Side-chain swaps in a nanobody against a Campylobacter protein

The target was the plasmid stabilization system protein from Campylobacter.

Target sequence: MNIKFSERFHQNLDEILAFIAKDSIEKAVKFRDELYEKISGAAFMPRRFRKNGLTANDNIRDLIFKGYVVIFEISDENIEILGIYKNNLWQKP

Starting nanobody, numbered sequentially along the chain: EVQLVESGGGLVKPGGSLRLSCAASGRTGGILSMAWFRQAPGKEREFVSAISYGGSTFYADSVKGRFTISRDNAKNSLYLQMNSLRAEDTAVYYCAAVAYEYDGGVPYFIMYWGQGTLVTVSS

Predicted starting complex, target first:
Amino acid sequence: MNIKFSERFHQNLDEILAFIAKDSIEKAVKFRDELYEKISGAAFMPRRFRKNGLTANDNIRDLIFKGYVVIFEISDENIEILGIYKNNLWQKP
Amino acid sequence: EVQLVESGGGLVKPGGSLRLSCAASGRTGGILSMAWFRQAPGKEREFVSAISYGGSTFYADSVKGRFTISRDNAKNSLYLQMNSLRAEDTAVYYCAAVAYEYDGGVPYFIMYWGQGTLVTVSS
Repeated sequence: MNIKFSERFHQNLDEILAFIAKDSIEKAVKFRDELYEKISGAAFMPRRFRKNGLTANDNIRDLIFKGYVVIFEISDENIEILGIYKNNLWQKP
Repeated sequence: EVQLVESGGGLVKPGGSLRLSCAASGRTGGILSMAWFRQAPGKEREFVSAISYGGSTFYADSVKGRFTISRDNAKNSLYLQMNSLRAEDTAVYYCAAVAYEYDGGVPYFIMYWGQGTLVTVSS
């Protein structure tokens, strides 16, 4: 099963990488490489990932990575990476 | 392109062990995660185990504790140590790899498959 990346994902990732790169370009590169490696594993058993709680679509799944959520959609032929967002959607005490 | 070639299959008695190997060649610098799948006669191909470039592993429940996946990134090779083999482990075992690719400057991941190696567990 091939993996495709949406334009929204590229925009999301560029913003995250720019934020990390302010601290260290090396950290941003490592984040991207590790993220891509993690995403590549979704091709093997995509349905083992949790269902997205914000949709009623069982084919939309969440992949958690370093405090971010990667949202992807499973089709018969491909997996499409829809976006990456900060995982922390609730207030911390 | 990436080519994957499996080896190490054969006939083994229940309770026995086998070690499968998969050699990757071609444009291997883009390989990220690798996995083993298997297909028994008359059944769909099923996931067995996966390993990331960094060494993180994942196993199907049916093989957990009996099979060990590993890889050698320098040799672009994938391995599966299969212990405590059972008749239900009889299948053609396939190597798979997900690799980073570009199409017109747009990145995507593509999955490559090997030709398979037969494992038969029979008394």

All structures and binding outcomes described here were computed, not measured.

The first step paired S33N in the binder's CDR1 loop with F109I in CDR3. Once these swaps were introduced, the predicted interaction weakened. Ser33 had hydrogen-bonded to target Ser40 and touched target Phe44. Phe109 had lain against target Ile3, Phe5, Tyr36, Ile39 and Ser40, with a hydrogen bond joining its backbone to that of Ile3. The variant could not be placed reliably, and either swap might have been responsible. The starting sequence remained the working design.

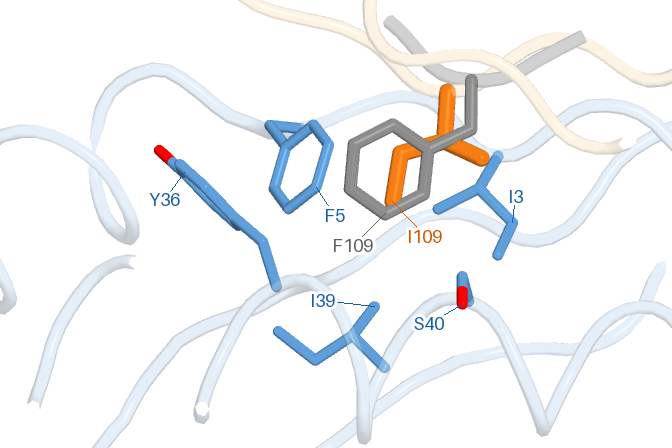
F109I is shown with the old side chain gray, the new one orange, and target Ile3, Phe5, Tyr36, Ile39 and Ser40 blue. These views use one predicted model apiece and draw its polar contacts as dashes; the text goes by what most predictions agree on, which may be fewer bonds.

The next step combined L32F in CDR1 with F109V, which seemed to diminish predicted affinity. Binder Leu32 had rested on target Ser40, but no dependable pose showed what replaced that contact. Valine probably filled less of the hydrophobic site around position 109, although the pair did not separate the two effects.

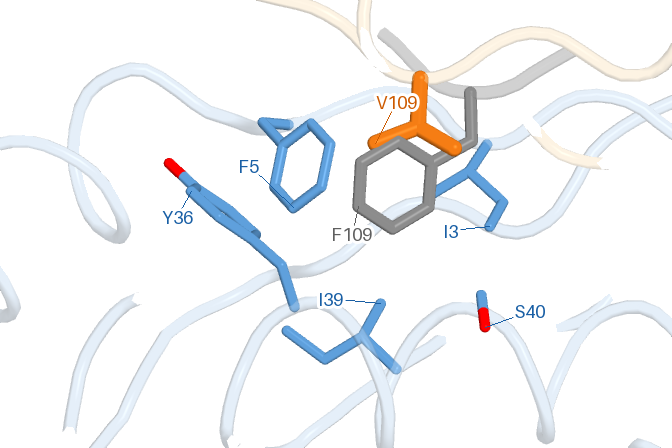
F109V is shown among target Ile3, Phe5, Tyr36, Ile39 and Ser40.

The variant carrying Y100F and F109L, both in CDR3, was predicted to be less able to bind the target. Binder Tyr100, which had leaned on target Tyr36, lost its hydroxyl, while position 109 stayed hydrophobic but lost its flat ring. The new contacts were uncertain, and the pair was set aside.

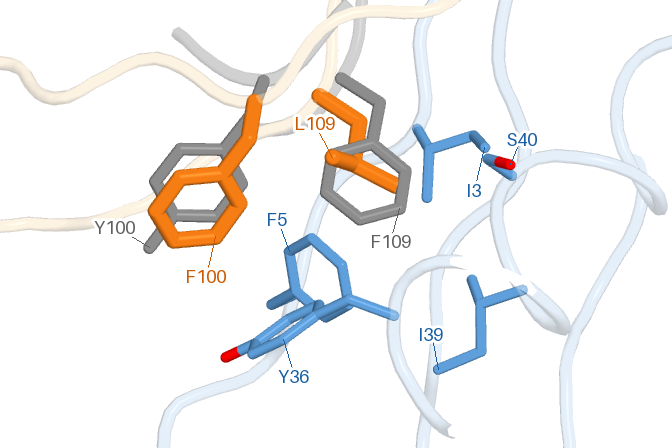
F109L and Y100F appear with target Ile3, Phe5, Tyr36, Ile39 and Ser40.

In the binder's CDR2, Y53R boosted predicted binding. Both tyrosine and arginine hydrogen-bonded to target Glu37 through the backbone, so the contacts did not explain the gain. A positive charge near that acidic residue may have helped. Arg53 entered the working design.

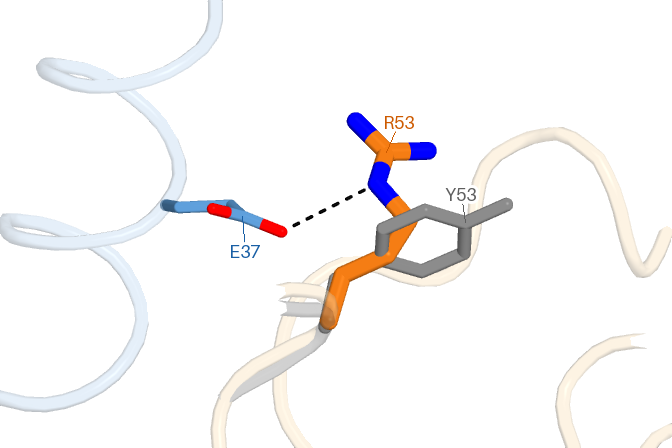
Y53R is shown beside target Glu37.

Modelling S33Y suggested far poorer binding to the target, with no trustworthy pose. The binder's small serine had fitted against target Ser40 and Phe44, where a tyrosine ring probably had too little room and could not reproduce the hydrogen bond. Ser33 stayed.

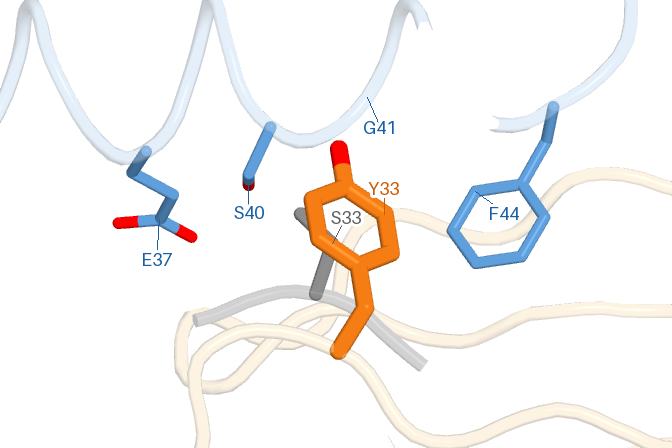
S33Y is shown with target Glu37, Ser40, Gly41 and Phe44.

Once M111A was introduced into CDR3, the computed interaction weakened sharply. Met111 had packed against target Ala43 and Phe44 while its backbone hydrogen-bonded to target Asn2. The variant's placement was unresolved, but alanine retains the same backbone groups, so lost side-chain packing was the likelier cause.

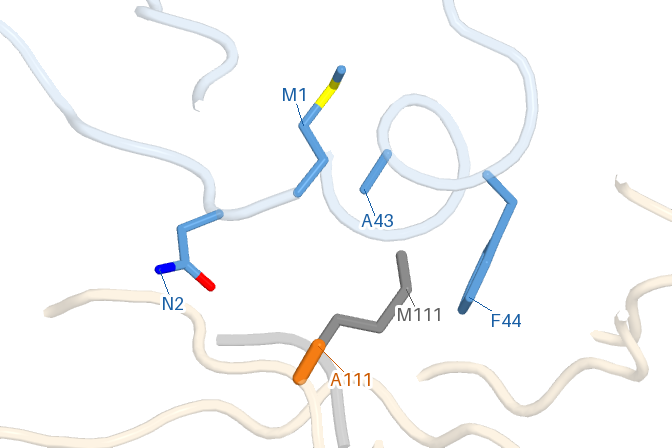
M111A is shown with target Met1, Asn2, Ala43 and Phe44.

R53Y together with M111Y seemed to diminish predicted affinity greatly, leaving no convincing pose. The first swap undid the earlier gain beside target Glu37. The second put a rigid ring where flexible methionine had fitted against target Ala43 and Phe44, which may have added to the loss. Neither was kept.

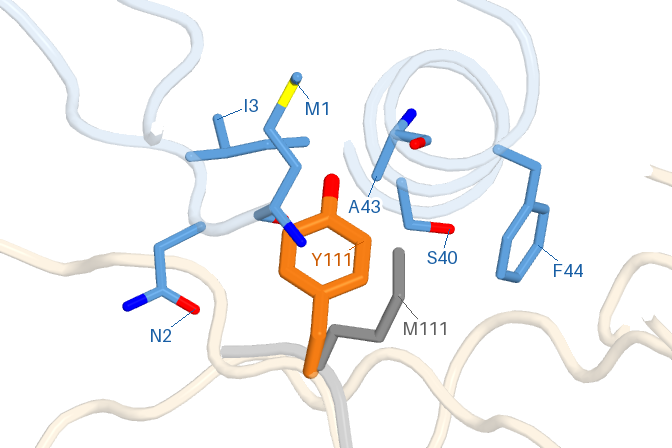
M111Y is laid onto the earlier design's pose, beside target Met1, Asn2, Ile3, Ser40, Ala43 and Phe44.

The variant with F109V alone was expected to be far less able to bind the target. This step isolated a swap previously made in a pair. Although its contacts could not be assigned, the short, branched valine probably could not span the target's strand residues Ile3 and Phe5 and helix residues Tyr36 and Ile39 as the ring had.

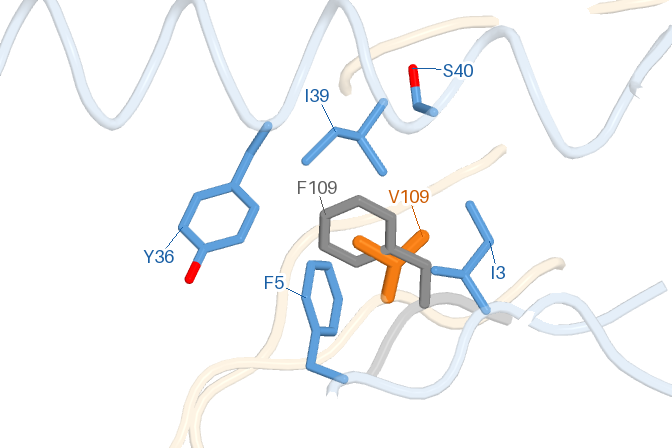
F109V appears against target Ile3, Phe5, Tyr36, Ile39 and Ser40.

In this binder, L32Y with Y108V improved predicted binding. Leu32 had touched target Ser40, whereas Tyr32 lay against target Tyr36 and Glu37. Position 108 in CDR3 only grazed target Ile3 and Phe5 before and after. Broader packing along the helix was a plausible explanation, but neither swap was tested alone. Both joined Arg53 in the working design.

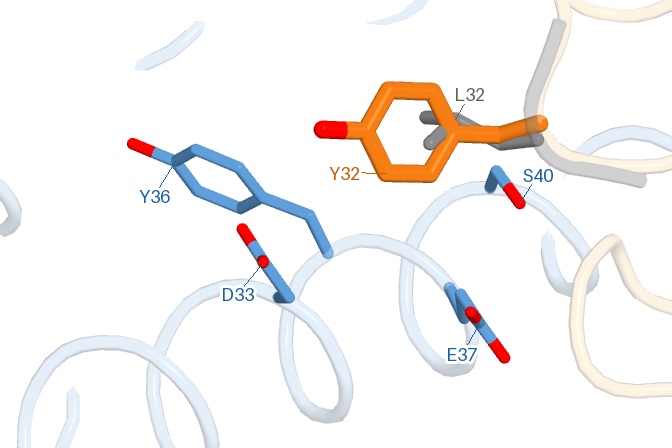
L32Y is shown with target Asp33, Tyr36, Glu37 and Ser40.

Modelling V98T in CDR3 suggested essentially unchanged binding. Threonine, similar in shape to valine, preserved the packing against target Ser40 and Phe44 and added a hydrogen bond to the Ser40 backbone. That bond may only have repaid the cost of burying a hydroxyl. The working design kept Val98.

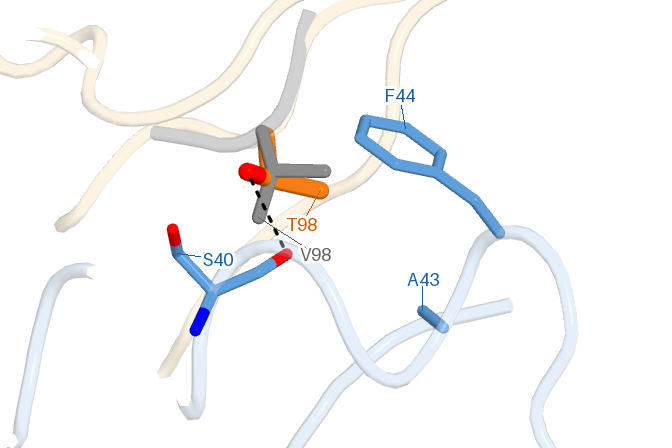
V98T is shown with target Ser40, Ala43 and Phe44.

Once F109V was introduced into the updated working design, the predicted interaction again weakened greatly, and no reliable pose emerged. The binder's new Tyr32 and Val108 evidently could not make up for the missing ring.

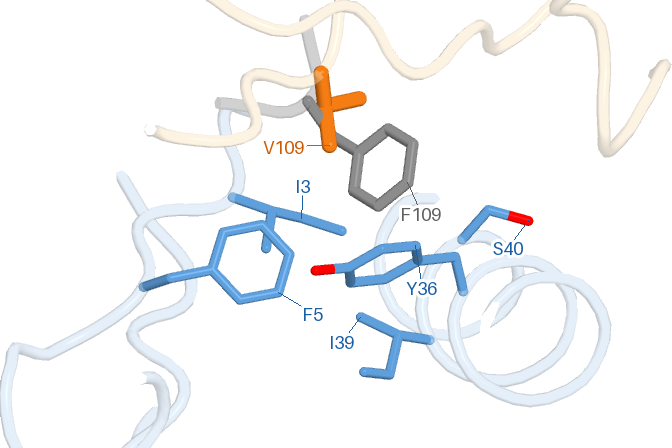
F109V is drawn with target Ile3, Phe5, Tyr36, Ile39 and Ser40.

F109Y seemed to diminish predicted affinity severely. This swap kept the ring and added only a hydroxyl, yet the binder could no longer be placed with confidence. The largely nonpolar site around target Ile3, Phe5 and Ile39 may have offered that group neither room nor a partner. Together with the valine results, this suggested a close fit to phenylalanine.

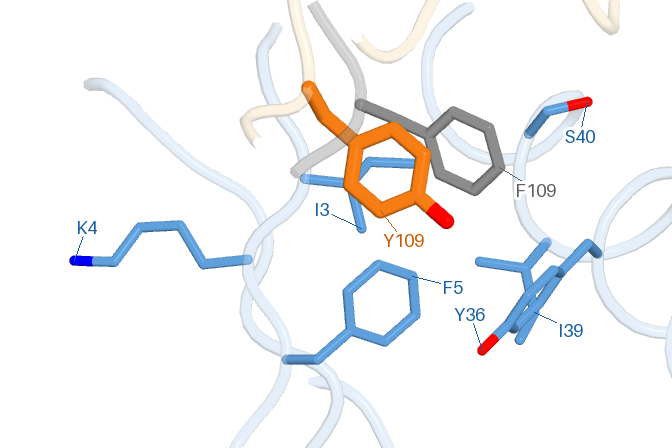
F109Y is laid onto the earlier design's pose, among target Ile3, Lys4, Phe5, Tyr36, Ile39 and Ser40.

The S33G variant was predicted to be less able to bind the target. Glycine lost the hydrogen bond to target Ser40 and made only faint contact with that residue and Phe44. Binder position 33 thus appeared to need a side chain, preferably a small polar one, and serine was retained.

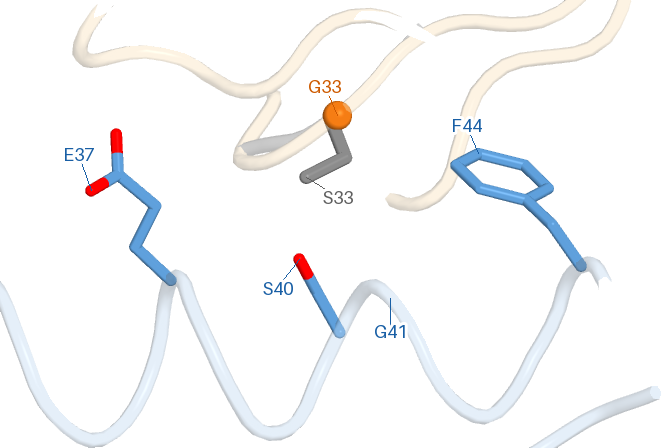
S33G is shown with target Glu37, Ser40, Gly41 and Phe44.

In this binder, R53Y with I110T greatly reduced predicted binding. Arg53 only brushed target Glu37 in the working design, while Ile110 in CDR3 rested on target Asn2. Losing the positive charge, the nonpolar packing or both could have mattered, but the variant gave no clear pose and the causes remained unseparated.

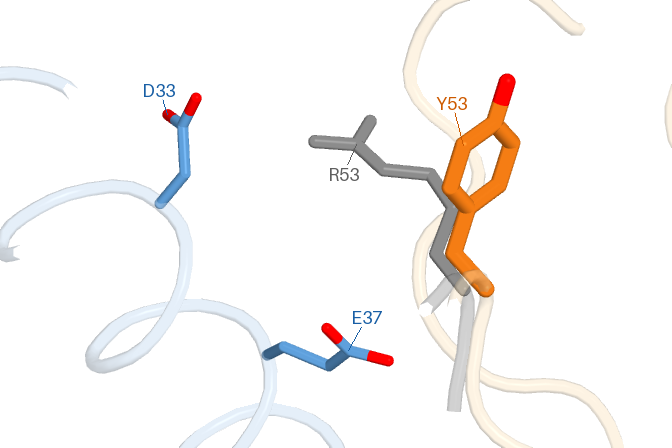
R53Y is shown near target Asp33 and Glu37.

Modelling Y32R with P107V suggested much poorer binding, again without a dependable pose. The first swap removed the binder's ring from target Tyr36 and Glu37. Pro107 had only skimmed target Phe5 and His10, but its rigidity may have shaped CDR3. Neither swap could be blamed alone, and both were dropped.

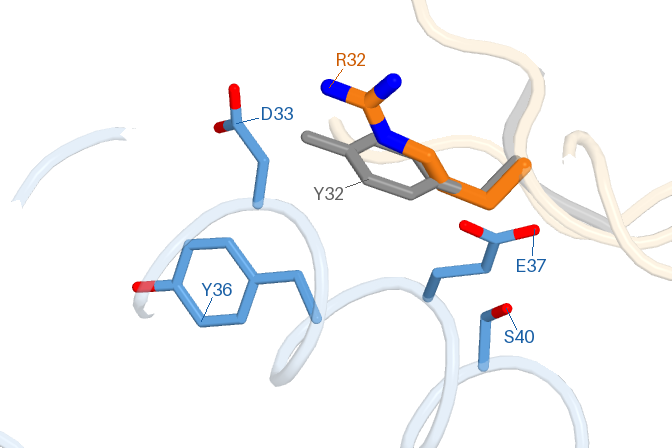
Y32R is shown with target Asp33, Tyr36, Glu37 and Ser40.

Once Y100M was introduced, the predicted interaction strengthened. Methionine kept the contact with target Tyr36, and binder Pro107 now settled against target His10. The more flexible side chain may have let CDR3 seat more closely. Met100 joined the working design.

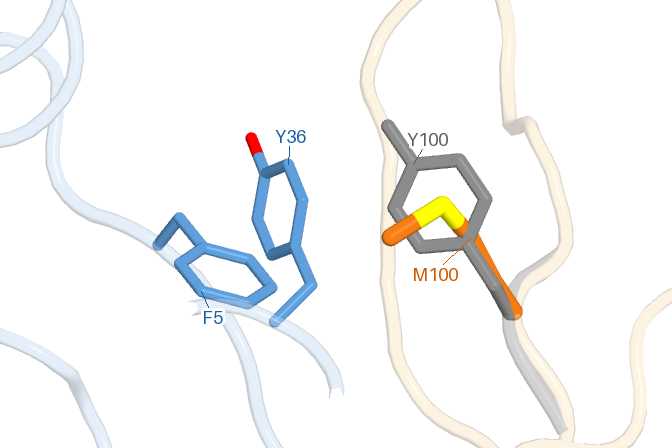
Y100M is shown with target Phe5 and Tyr36.

V98T combined with M111I seemed to lower predicted affinity. Binder Thr98 again hydrogen-bonded to the backbone of target Ser40, and Ile111 preserved methionine's contacts with target Met1, Asn2 and Ala43. Both positions, however, lost their packing against target Phe44. Since V98T alone had been about neutral earlier, the shorter, branched isoleucine was the likelier cause, though a joint effect remained possible. The pair was not kept.

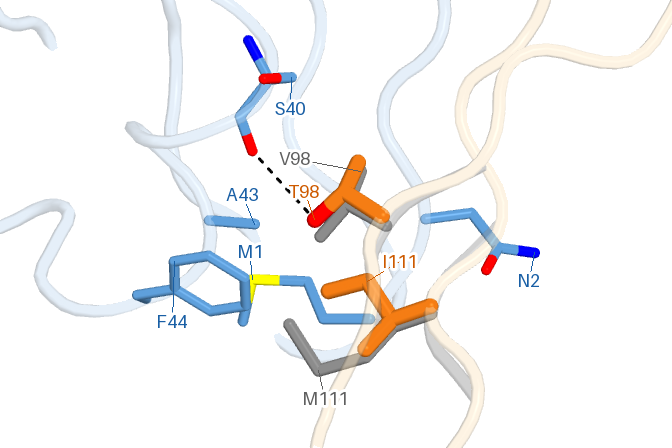
M111I and V98T are shown with target Met1, Asn2, Ser40, Ala43 and Phe44.

The best design overall carried L32Y, Y53R, Y100M and Y108V. It had a confidently modelled interface and was predicted to bind far better than the starting nanobody.

Final sequence: EVQLVESGGGLVKPGGSLRLSCAASGRTGGIYSMAWFRQAPGKEREFVSAISRGGSTFYADSVKGRFTISRDNAKNSLYLQMNSLRAEDTAVYYCAAVAMEYDGGVPVFIMYWGQGTLVTVSS

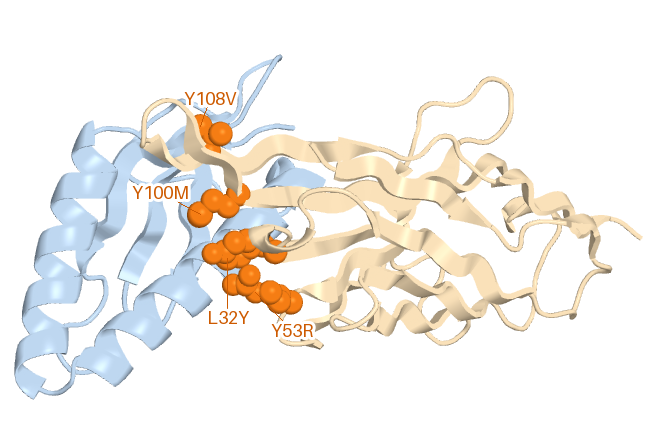
The final complex is shown with the target pale blue, the binder pale orange, and side chains that differ from the start as orange spheres.

Against this target, the predictions favored a binder with phenylalanine at 109, bridging the target's strand and helix and pairing its backbone with target Ile3. They also favored a small hydrogen-bonding serine at 33 against target Ser40, and a long, flexible methionine at 111 reaching target Ala43 and Phe44. Binder Ala35, Phe37, Phe47, Ala50 and Val98 completed the nonpolar surface around Phe44, although only position 98 was varied, and threonine there brought no gain.

Along the target's helix, the preferred binder placed Tyr32 (introduced with Val108) and Met100 against target Tyr36. It carried Arg53 near target Glu37, which hydrogen-bonded to binder Ser52 and the CDR2 backbone. The predictions argued against an aliphatic residue or an added hydroxyl at 109, a bulky or absent side chain at 33, a shortened one at 111, and swaps that gave up packing against target Phe44.